Engineer: The target is an AlpA family phage regulatory protein from Enterobacterales, possibly a single domain of it: MKAQNHSLSALPTTGMIRPKNLALLLGISESTIWRKVKNGTLPRPIKLSERVSAFDAIEINHWLVECRGETL

The starting nanobody, numbered sequentially along its chain, is: QVQLAESGGGLVQAGGSLRLSCAASGRISRILNMGWFRQAPGKERDFVAGIITILDSTYYADSVKGRFTITRDNYKNTLYLQMDSLKPEDTAVYYCKGFVIDSGVEEFVHVWGQGTLVTVSS

Computed backbone of the complex, before any changes:
């Protein structure tokens, strides 16, 4: 069975999201993705290998839910 | 600059219905989530309903489940809250809230509307 098309226009709910794909989905540069990870604005990615990191889609989804609730 | 504008508040009898609208405008790259909060006099601002727009997922406070429905018009960047079976306890100022990316500076921005008053009389 072929996997469904994982369009760059939709954020996955499970699995891993490469930093380039997350940047595209959010509409910001990859360098901005890394800046926001460094300053704690985005959750940290998982190191998949020595040179490959990716974001846990479940963790990104939880982050989005938590960001709905900022008070004035 | 991202701006949110609420409309549709007013006075309604218990058991009645209202539909709130929230229009987002300005320089927007992505809307990540939008939602409704409410603040009754002397109370803290409480979550009512939200949509995680990039996930197409909806969430409701327990106190409004089954009575309120949140929807979004993808083309107009407009959020709606259909409020049915209204109770006096629903009386509050309702605020639209957005979590967006400001494309000019590539920053996440939390944006609040000015609020719209809903009064439910018994």
């Amino acid at each position: 069975m072929k996997a469904q098309n994982h369009s760059l226009s939709a954020l996955p709910t499970t699995g891993m999201i490469r930093p380039k794909n997350l940047a595209l989905l959010l509409g910001i540069s990859e360098s901005t993705i890394w800046r926001k990870v460094k300053n704690g604005t985005l959750p940290r990615p998982i190191k998949l290998s020595e040179r490959v990191s990716a974001f846990d889609a479940i963790e990104i989804n939880h982050w989005l839910v938590e960001c709905r609730g900022e008070t004035l | 600059q991202v701006q949110l504008a609420e409309s549709g508040g007013g006075l309604v009898q218990a058991g009645g219905s209202l539909r709130l609208s929230c229009a987002a405008s300005g320089r927007i790259s992505r809307i990540l989530n939008m939602g409704w909060f409410r603040q009754a006099p002397g109370k803290e601002r409480d979550f009512v309903a939200g949509i995680i727009t990039i996930l197409d997922s909806t969430y409701y406070a327990d106190s409004v489940k089954g009575r309120f429905t949140i929807t979004r018009d993808n083309y107009k960047n407009t959020l709606y809250l259909q409020m049915d079976s209204l109770k006096p306890e629903d009386t509050a100022v309702y605020y639209c809230k957005g979590f967006v990316i400001d494309s000019g500076v590539e920053e996440f921005v939390h944006v609040w509307g000015q609020g719209t008053l809903v009064t439910v009389s018994s």

Analyst: Every structure and every effect on binding discussed here is computed, and none has been measured.

Engineer: What does E107D do in the binder's CDR3?

Analyst: It is predicted to impair binding. E107 forms salt bridges with the target's R35 and K36, and aspartate keeps both. However, the neighbouring binder residue E106 loses hydrogen bonds to target S29 and T32, and binder Y59 comes away from target R68, while binder F108 gains contact with target I28. Reaching the same partners with a shorter side chain may pull the loop out of position. The starting design remains the baseline.

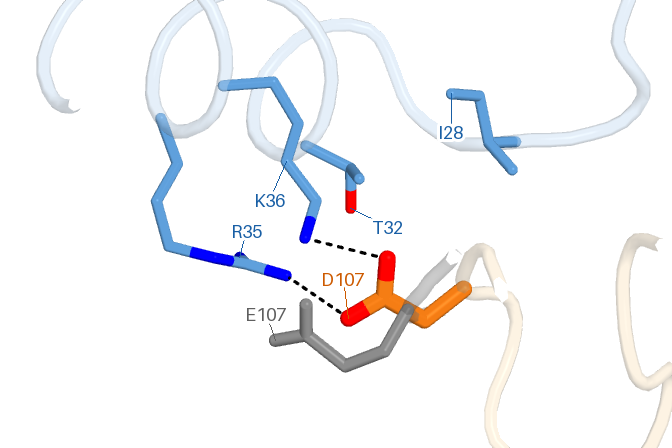
E107D near target I28, T32, R35 and K36, with the old side chain in gray, the new one in orange and target residues in blue. In every panel, a dashed line is a polar contact in that particular model; the text counts only contacts that most of the models share.

Engineer: And I101L, also in CDR3?

Analyst: The prediction is that it impairs binding. I101 lies against the target's L26 and I28, and with leucine there the complex cannot be modelled with confidence. The two side chains have the same size and similar hydrophobicity, so shape is the likely difference: isoleucine branches right beside the backbone, and leucine one carbon further out.

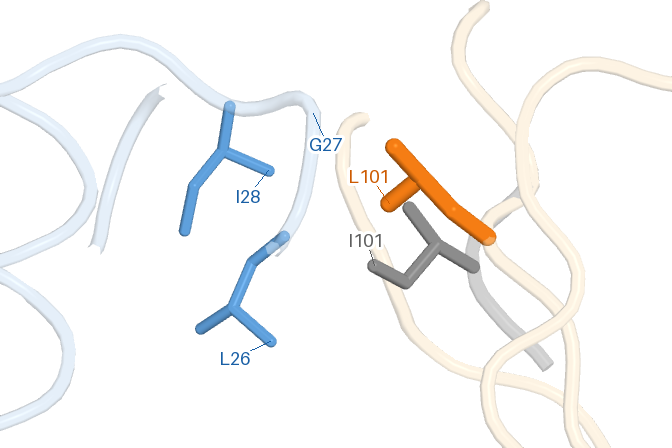
I101L with target L26, G27 and I28.

Engineer: How does L32F fare in CDR1?

Analyst: This mutant is predicted to impair binding severely. The binder's L32 touches both L26 and L64 of the target, leucines from two separate helices. Phenylalanine is also hydrophobic, but its ring may be too broad and rigid for that spot. No reliable binding geometry emerges, so crowding is only an inference.

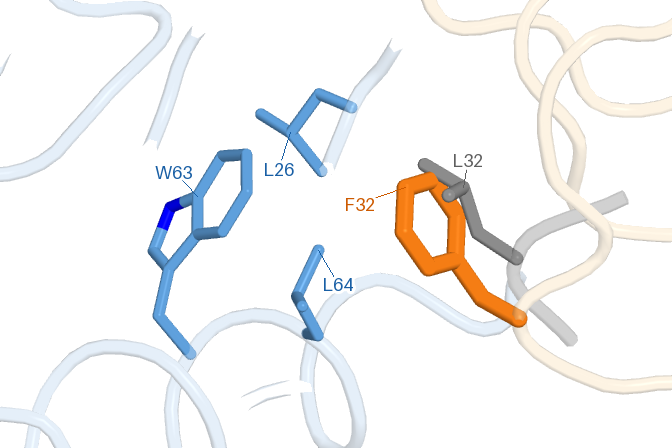
L32F beside target L26, W63 and L64.

Engineer: Take S29G in CDR1 together with F99E in CDR3.

Analyst: Together they are predicted to impair binding greatly, and the mutant's placement is uncertain. Binder S29 only grazes target L26 and G27, whereas binder F99 rests on target W63 and C67. Glutamate would bring a charge onto that nonpolar surface, which makes it the more obvious suspect. Glycine could also loosen CDR1, though, and the pair doesn't separate those effects.

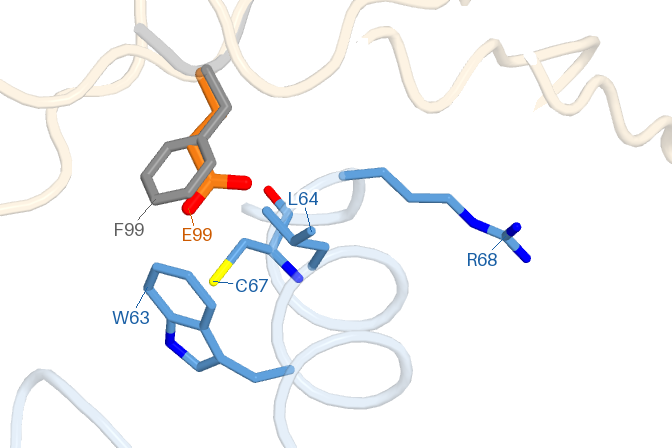
F99E, with the mutant laid onto the earlier design's pose, near target W63, L64, C67 and R68.

Engineer: What about R30Y in CDR1?

Analyst: Tyrosine there is expected to impair binding. R30 donates a hydrogen bond to the backbone of target L25 and leans on target L26. Arginine's long, flexible side chain is well suited to reaching a backbone carbonyl, and a stiff ring may be unable to copy that. The model is too uncertain to show what the tyrosine does.

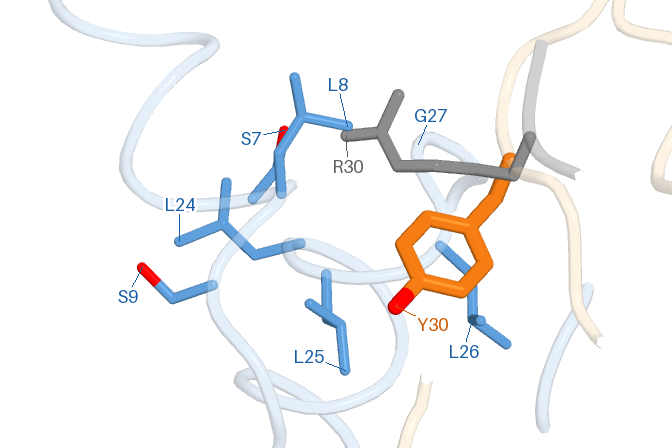
R30Y with the target's S7 to S9 and L24 to G27.

Engineer: Suppose the mutation is F99Y.

Analyst: That is predicted to impair binding. Tyrosine keeps the ring that meets target W63 and C67 and adds only a hydroxyl, yet it yields no trustworthy model of the complex. The hydroxyl may lack room, or it may be buried without a hydrogen-bonding partner.

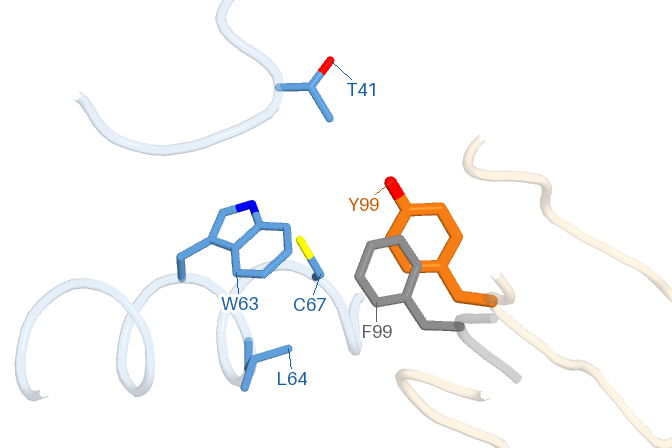
F99Y among target T41, W63, L64 and C67.

Engineer: What happens with E107M?

Analyst: The calculation says it impairs binding sharply. Methionine has roughly glutamate's reach but no charge, so it cannot form the salt bridges to target R35 and K36, and the binder has no well-defined position. Aspartate kept the charge and was penalized less, which suggests that charge matters more than length here.

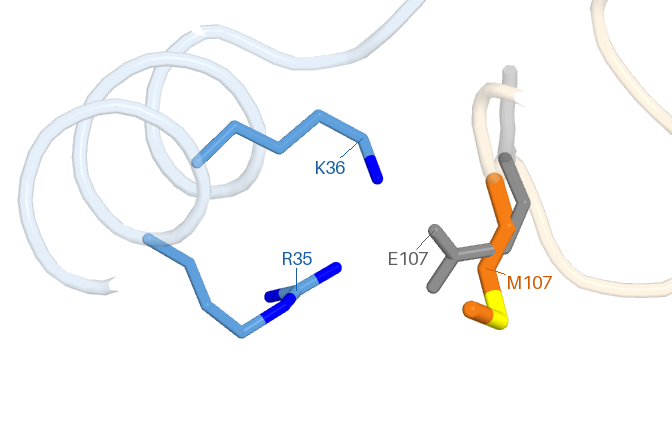
E107M facing target R35 and K36.

Engineer: And F108Q, next along CDR3?

Analyst: Glutamine is predicted to impair binding by a wide margin. F108 nestles among target K36, T41, L42 and W63, where a ring can cover both hydrophobic side chains and the carbon stem of the lysine. A polar amide probably replaces that surface poorly, although the mutant's own contacts can't be read with confidence.

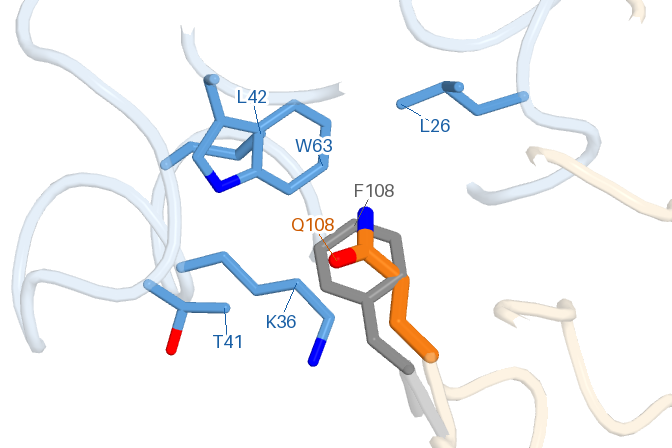
F108Q, with the mutant superimposed on the earlier design's pose, among target L26, K36, T41, L42 and W63.

Engineer: How does L32I compare with the baseline?

Analyst: It is predicted to impair binding, though less than phenylalanine does. There is no dependable structure to inspect. Since isoleucine matches leucine in volume, bulk cannot be the whole story at this position. Meeting target L26 and L64 together seems to depend on leucine's particular shape.

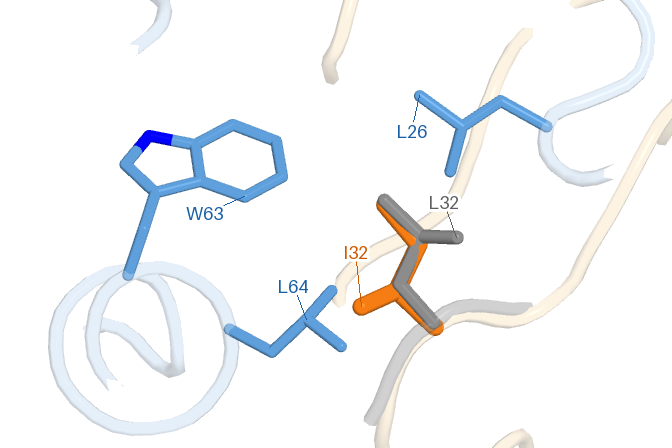
L32I alongside target L26, W63 and L64.

Engineer: What is the outcome for E107Y?

Analyst: In the prediction it impairs binding heavily, and the docking is unresolved. An aromatic ring can in principle interact with arginine or lysine, but here it doesn't appear to make up for the salt bridges to target R35 and K36. As with methionine, losing the acid is the simplest explanation.

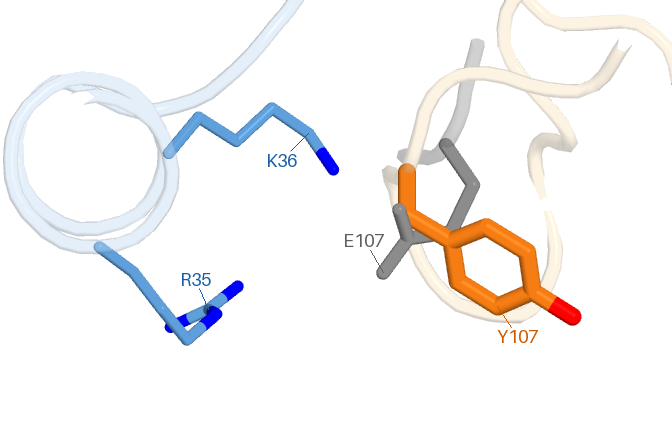
E107Y opposite target R35 and K36.

Engineer: Consider I101T and E106D together, both in CDR3.

Analyst: This pair is predicted to improve binding. Threonine branches beside the backbone as isoleucine does, and it still touches target I28. It trades the packing on target L26 for a hydrogen bond to that residue's backbone and contact with target G27. D106 preserves glutamate's hydrogen bonds to target S29, including its backbone, and T32. It gives up packing on target I28 and T32 in this model, as well as a backbone hydrogen bond to target K36.

Further away, binder I54 gains a backbone-to-backbone hydrogen bond with target L11, binder F108 gains target I28 but loses L42, and binder Y59 leaves target R68. Short polar side chains may suit the exposed backbone of this target loop, but neither mutation can be credited alone. Both carry forward as the new baseline.

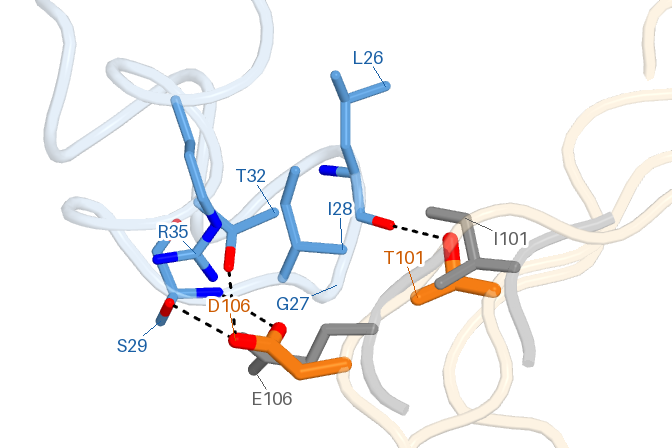
I101T and E106D along target L26 to S29, T32 and R35.

Engineer: On that baseline, what does F99L do?

Analyst: It is computed to impair binding. Leucine still reaches target C67 but loses the contact that phenylalanine makes with target W63. Being hydrophobic is apparently not enough, and the ring seems to be needed to span both residues.

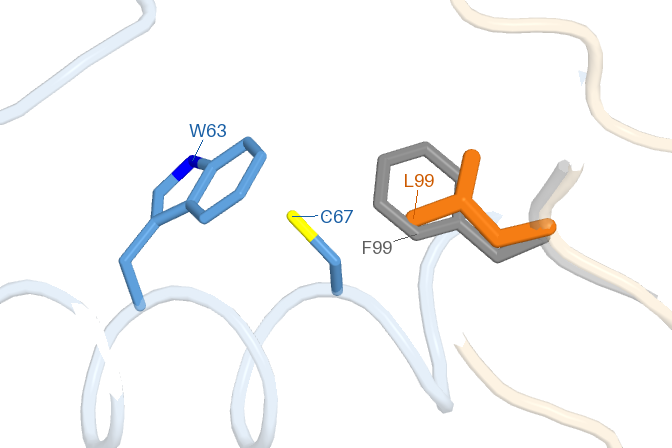
F99L against target W63 and C67.

Engineer: What about L55N in CDR2?

Analyst: Asparagine is predicted to improve binding. L55 simply packs against target L11 and N61. N55 stays in contact with L11 and adds hydrogen bonds to its backbone and to N61. An amide of about leucine's size can plausibly satisfy polar groups that leucine only covers.

There are shifts elsewhere too. Binder I52, K97 and F99 pick up contacts with target N61, R68 and L64, respectively, while binder R30, N33 and H110 lose their packing on target L26, R68 and E70. L55N joins the baseline.

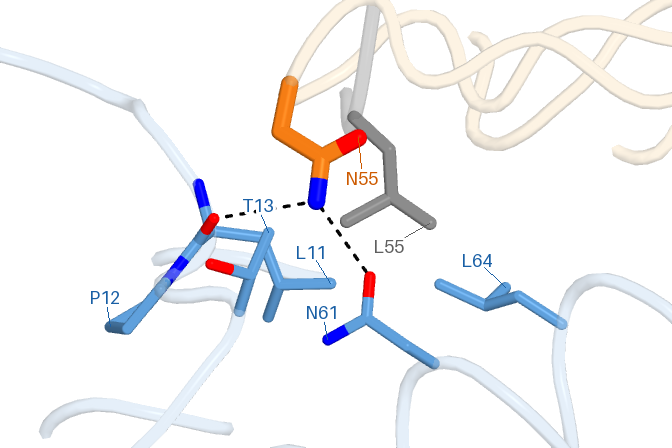
L55N near target L11, P12, T13, N61 and L64.

Engineer: How do F99M and F108T fare as a pair in CDR3?

Analyst: They are predicted to impair binding. In the baseline, F99 covers target W63, L64 and C67, and methionine retains only W63. F108 touches target L26, I28, K36, T41 and W63, whereas threonine keeps just I28 and K36, adding a hydrogen bond to the lysine. Smaller changes occur around binder K97 and D106. The new polar contact probably cannot repay so much lost packing, though the cost can't be divided between the two mutations.

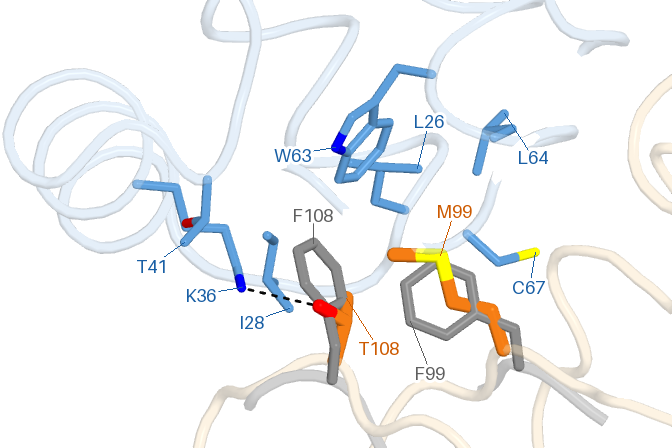
F99M and F108T with target L26, I28, K36, T41, W63, L64 and C67.

Engineer: And N33D in CDR1?

Analyst: The model predicts that it improves binding greatly. N33 donates a hydrogen bond to the backbone of target L64. Aspartate gives that up, but lies against target R68 and forms a salt bridge with it. Meanwhile, binder K97 stops packing on that arginine. Asparagine and aspartate are nearly identical in shape, so the gain most likely comes from giving the target's positive charge a negative partner. The baseline now includes N33D.

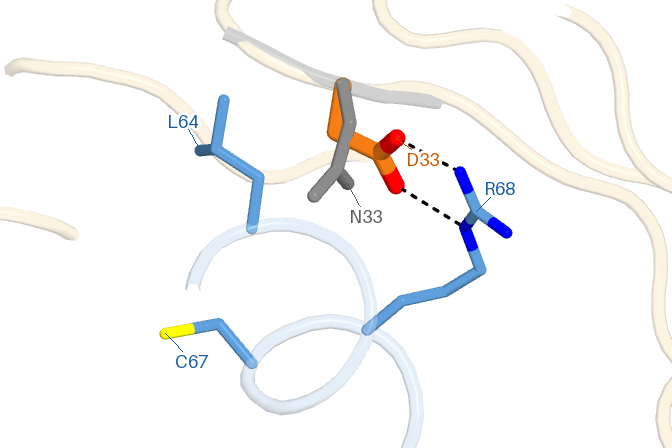
N33D next to target L64, C67 and R68.

Engineer: What does T101F do from there?

Analyst: It is predicted to impair binding drastically. T101 hydrogen bonds to the backbone of target L26 and sits against target G27. Phenylalanine cannot make that bond, and it instead contacts target I28, T32 and K36, with the binder docked differently. Taken with the leucine result, this suggests that the site prefers a compact side chain branched close to the backbone.

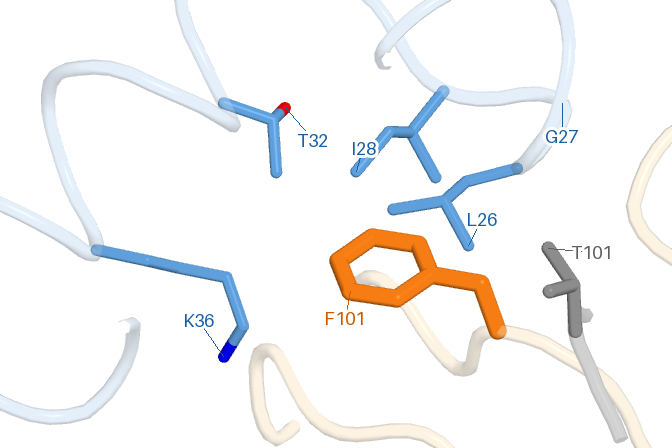
T101F with target L26, G27, I28, T32 and K36.

Engineer: Take D106I with F108M.

Analyst: Predictions have this mutant impairing binding strongly. In the current baseline, D106 packs on target I28 and T32 and hydrogen bonds to target S29 and T32. Isoleucine loses all those bonds and merely brushes target G27 and I28. M108 keeps the same partners as F108, namely target L26, I28, K36 and W63, and binder R30 and K97 regain some packing. The contacts point toward position 106 as the main cause, but methionine may also contribute, since touching the same residues doesn't guarantee as good a fit.

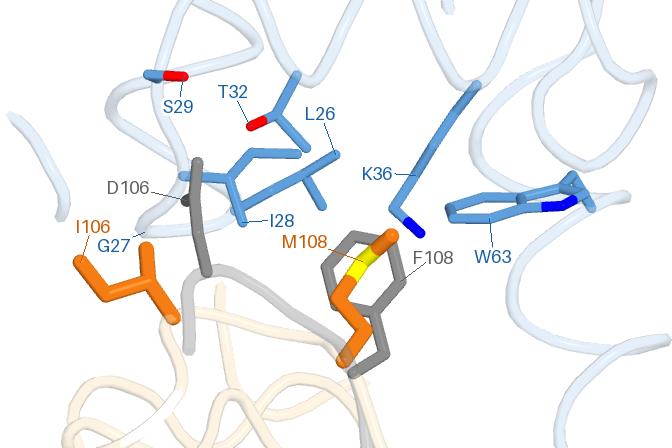
D106I and F108M with target L26 to S29, T32, K36 and W63.

Engineer: What about L32R?

Analyst: Arginine is expected to impair binding severely, and no credible arrangement of the complex emerges. It would put a long, charged side chain where leucine meets target L26 and L64, probably with nothing to offset the charge. A ring, an isomer and a basic residue are all predicted to do worse than leucine at this position.

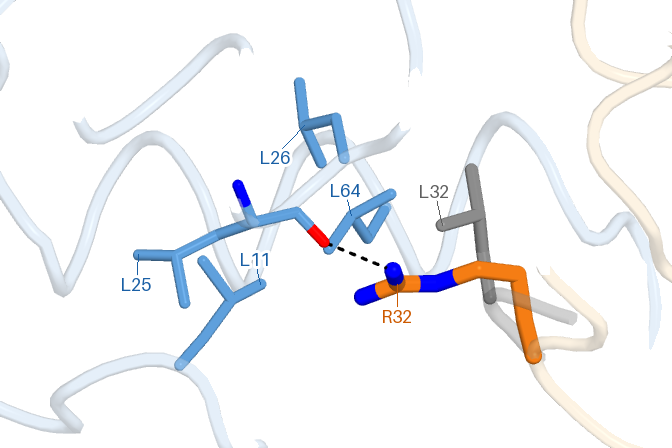
L32R near target L11, L25, L26 and L64.

Engineer: Which design comes out best overall?

Analyst: The one carrying N33D, L55N, I101T and E106D. It is predicted to bind far better than the starting nanobody, and its interface is modelled with confidence. Its sequence is: QVQLAESGGGLVQAGGSLRLSCAASGRISRILDMGWFRQAPGKERDFVAGIITINDSTYYADSVKGRFTITRDNYKNTLYLQMDSLKPEDTAVYYCKGFVTDSGVDEFVHVWGQGTLVTVSS

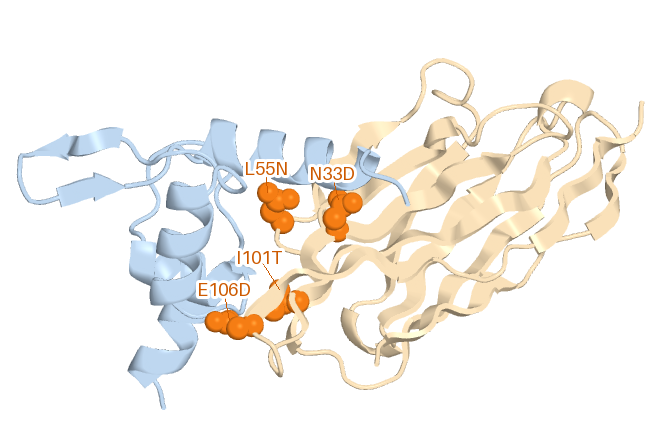
The whole final complex, with the target in pale blue, the binder in pale orange and the side chains that differ from the start as orange spheres.

Engineer: So what does this target want from a binder?

Analyst: The predictions favor a closely fitted hydrophobic centre. That means leucine at binder position 32 against target L26 and L64, phenylalanine at 99 across target W63, L64 and C67, and phenylalanine at 108 among target L26, I28, K36 and W63.

Around that centre, they favor acids facing the target's basic residues: aspartate at binder position 33 for R68, and glutamate at 107 for R35 and K36. Where the target exposes backbone and polar groups, they favor hydrogen-bonding partners. These are arginine at binder position 30 for target L25, asparagine at 55 for target L11 and N61, and, supported as a pair, threonine at 101 and aspartate at 106 for the target's stretch from L26 to T32.

The predictions argue against charged or polar groups in the hydrophobic centre, a bulky ring at 32 or 101, and removing the acid at 107. Replacing the acid at 106 also looks unfavorable, though that evidence comes from a double mutant. Even swaps that look conservative, such as leucine for isoleucine or tyrosine for phenylalanine, are predicted to cost binding when they disturb the fit.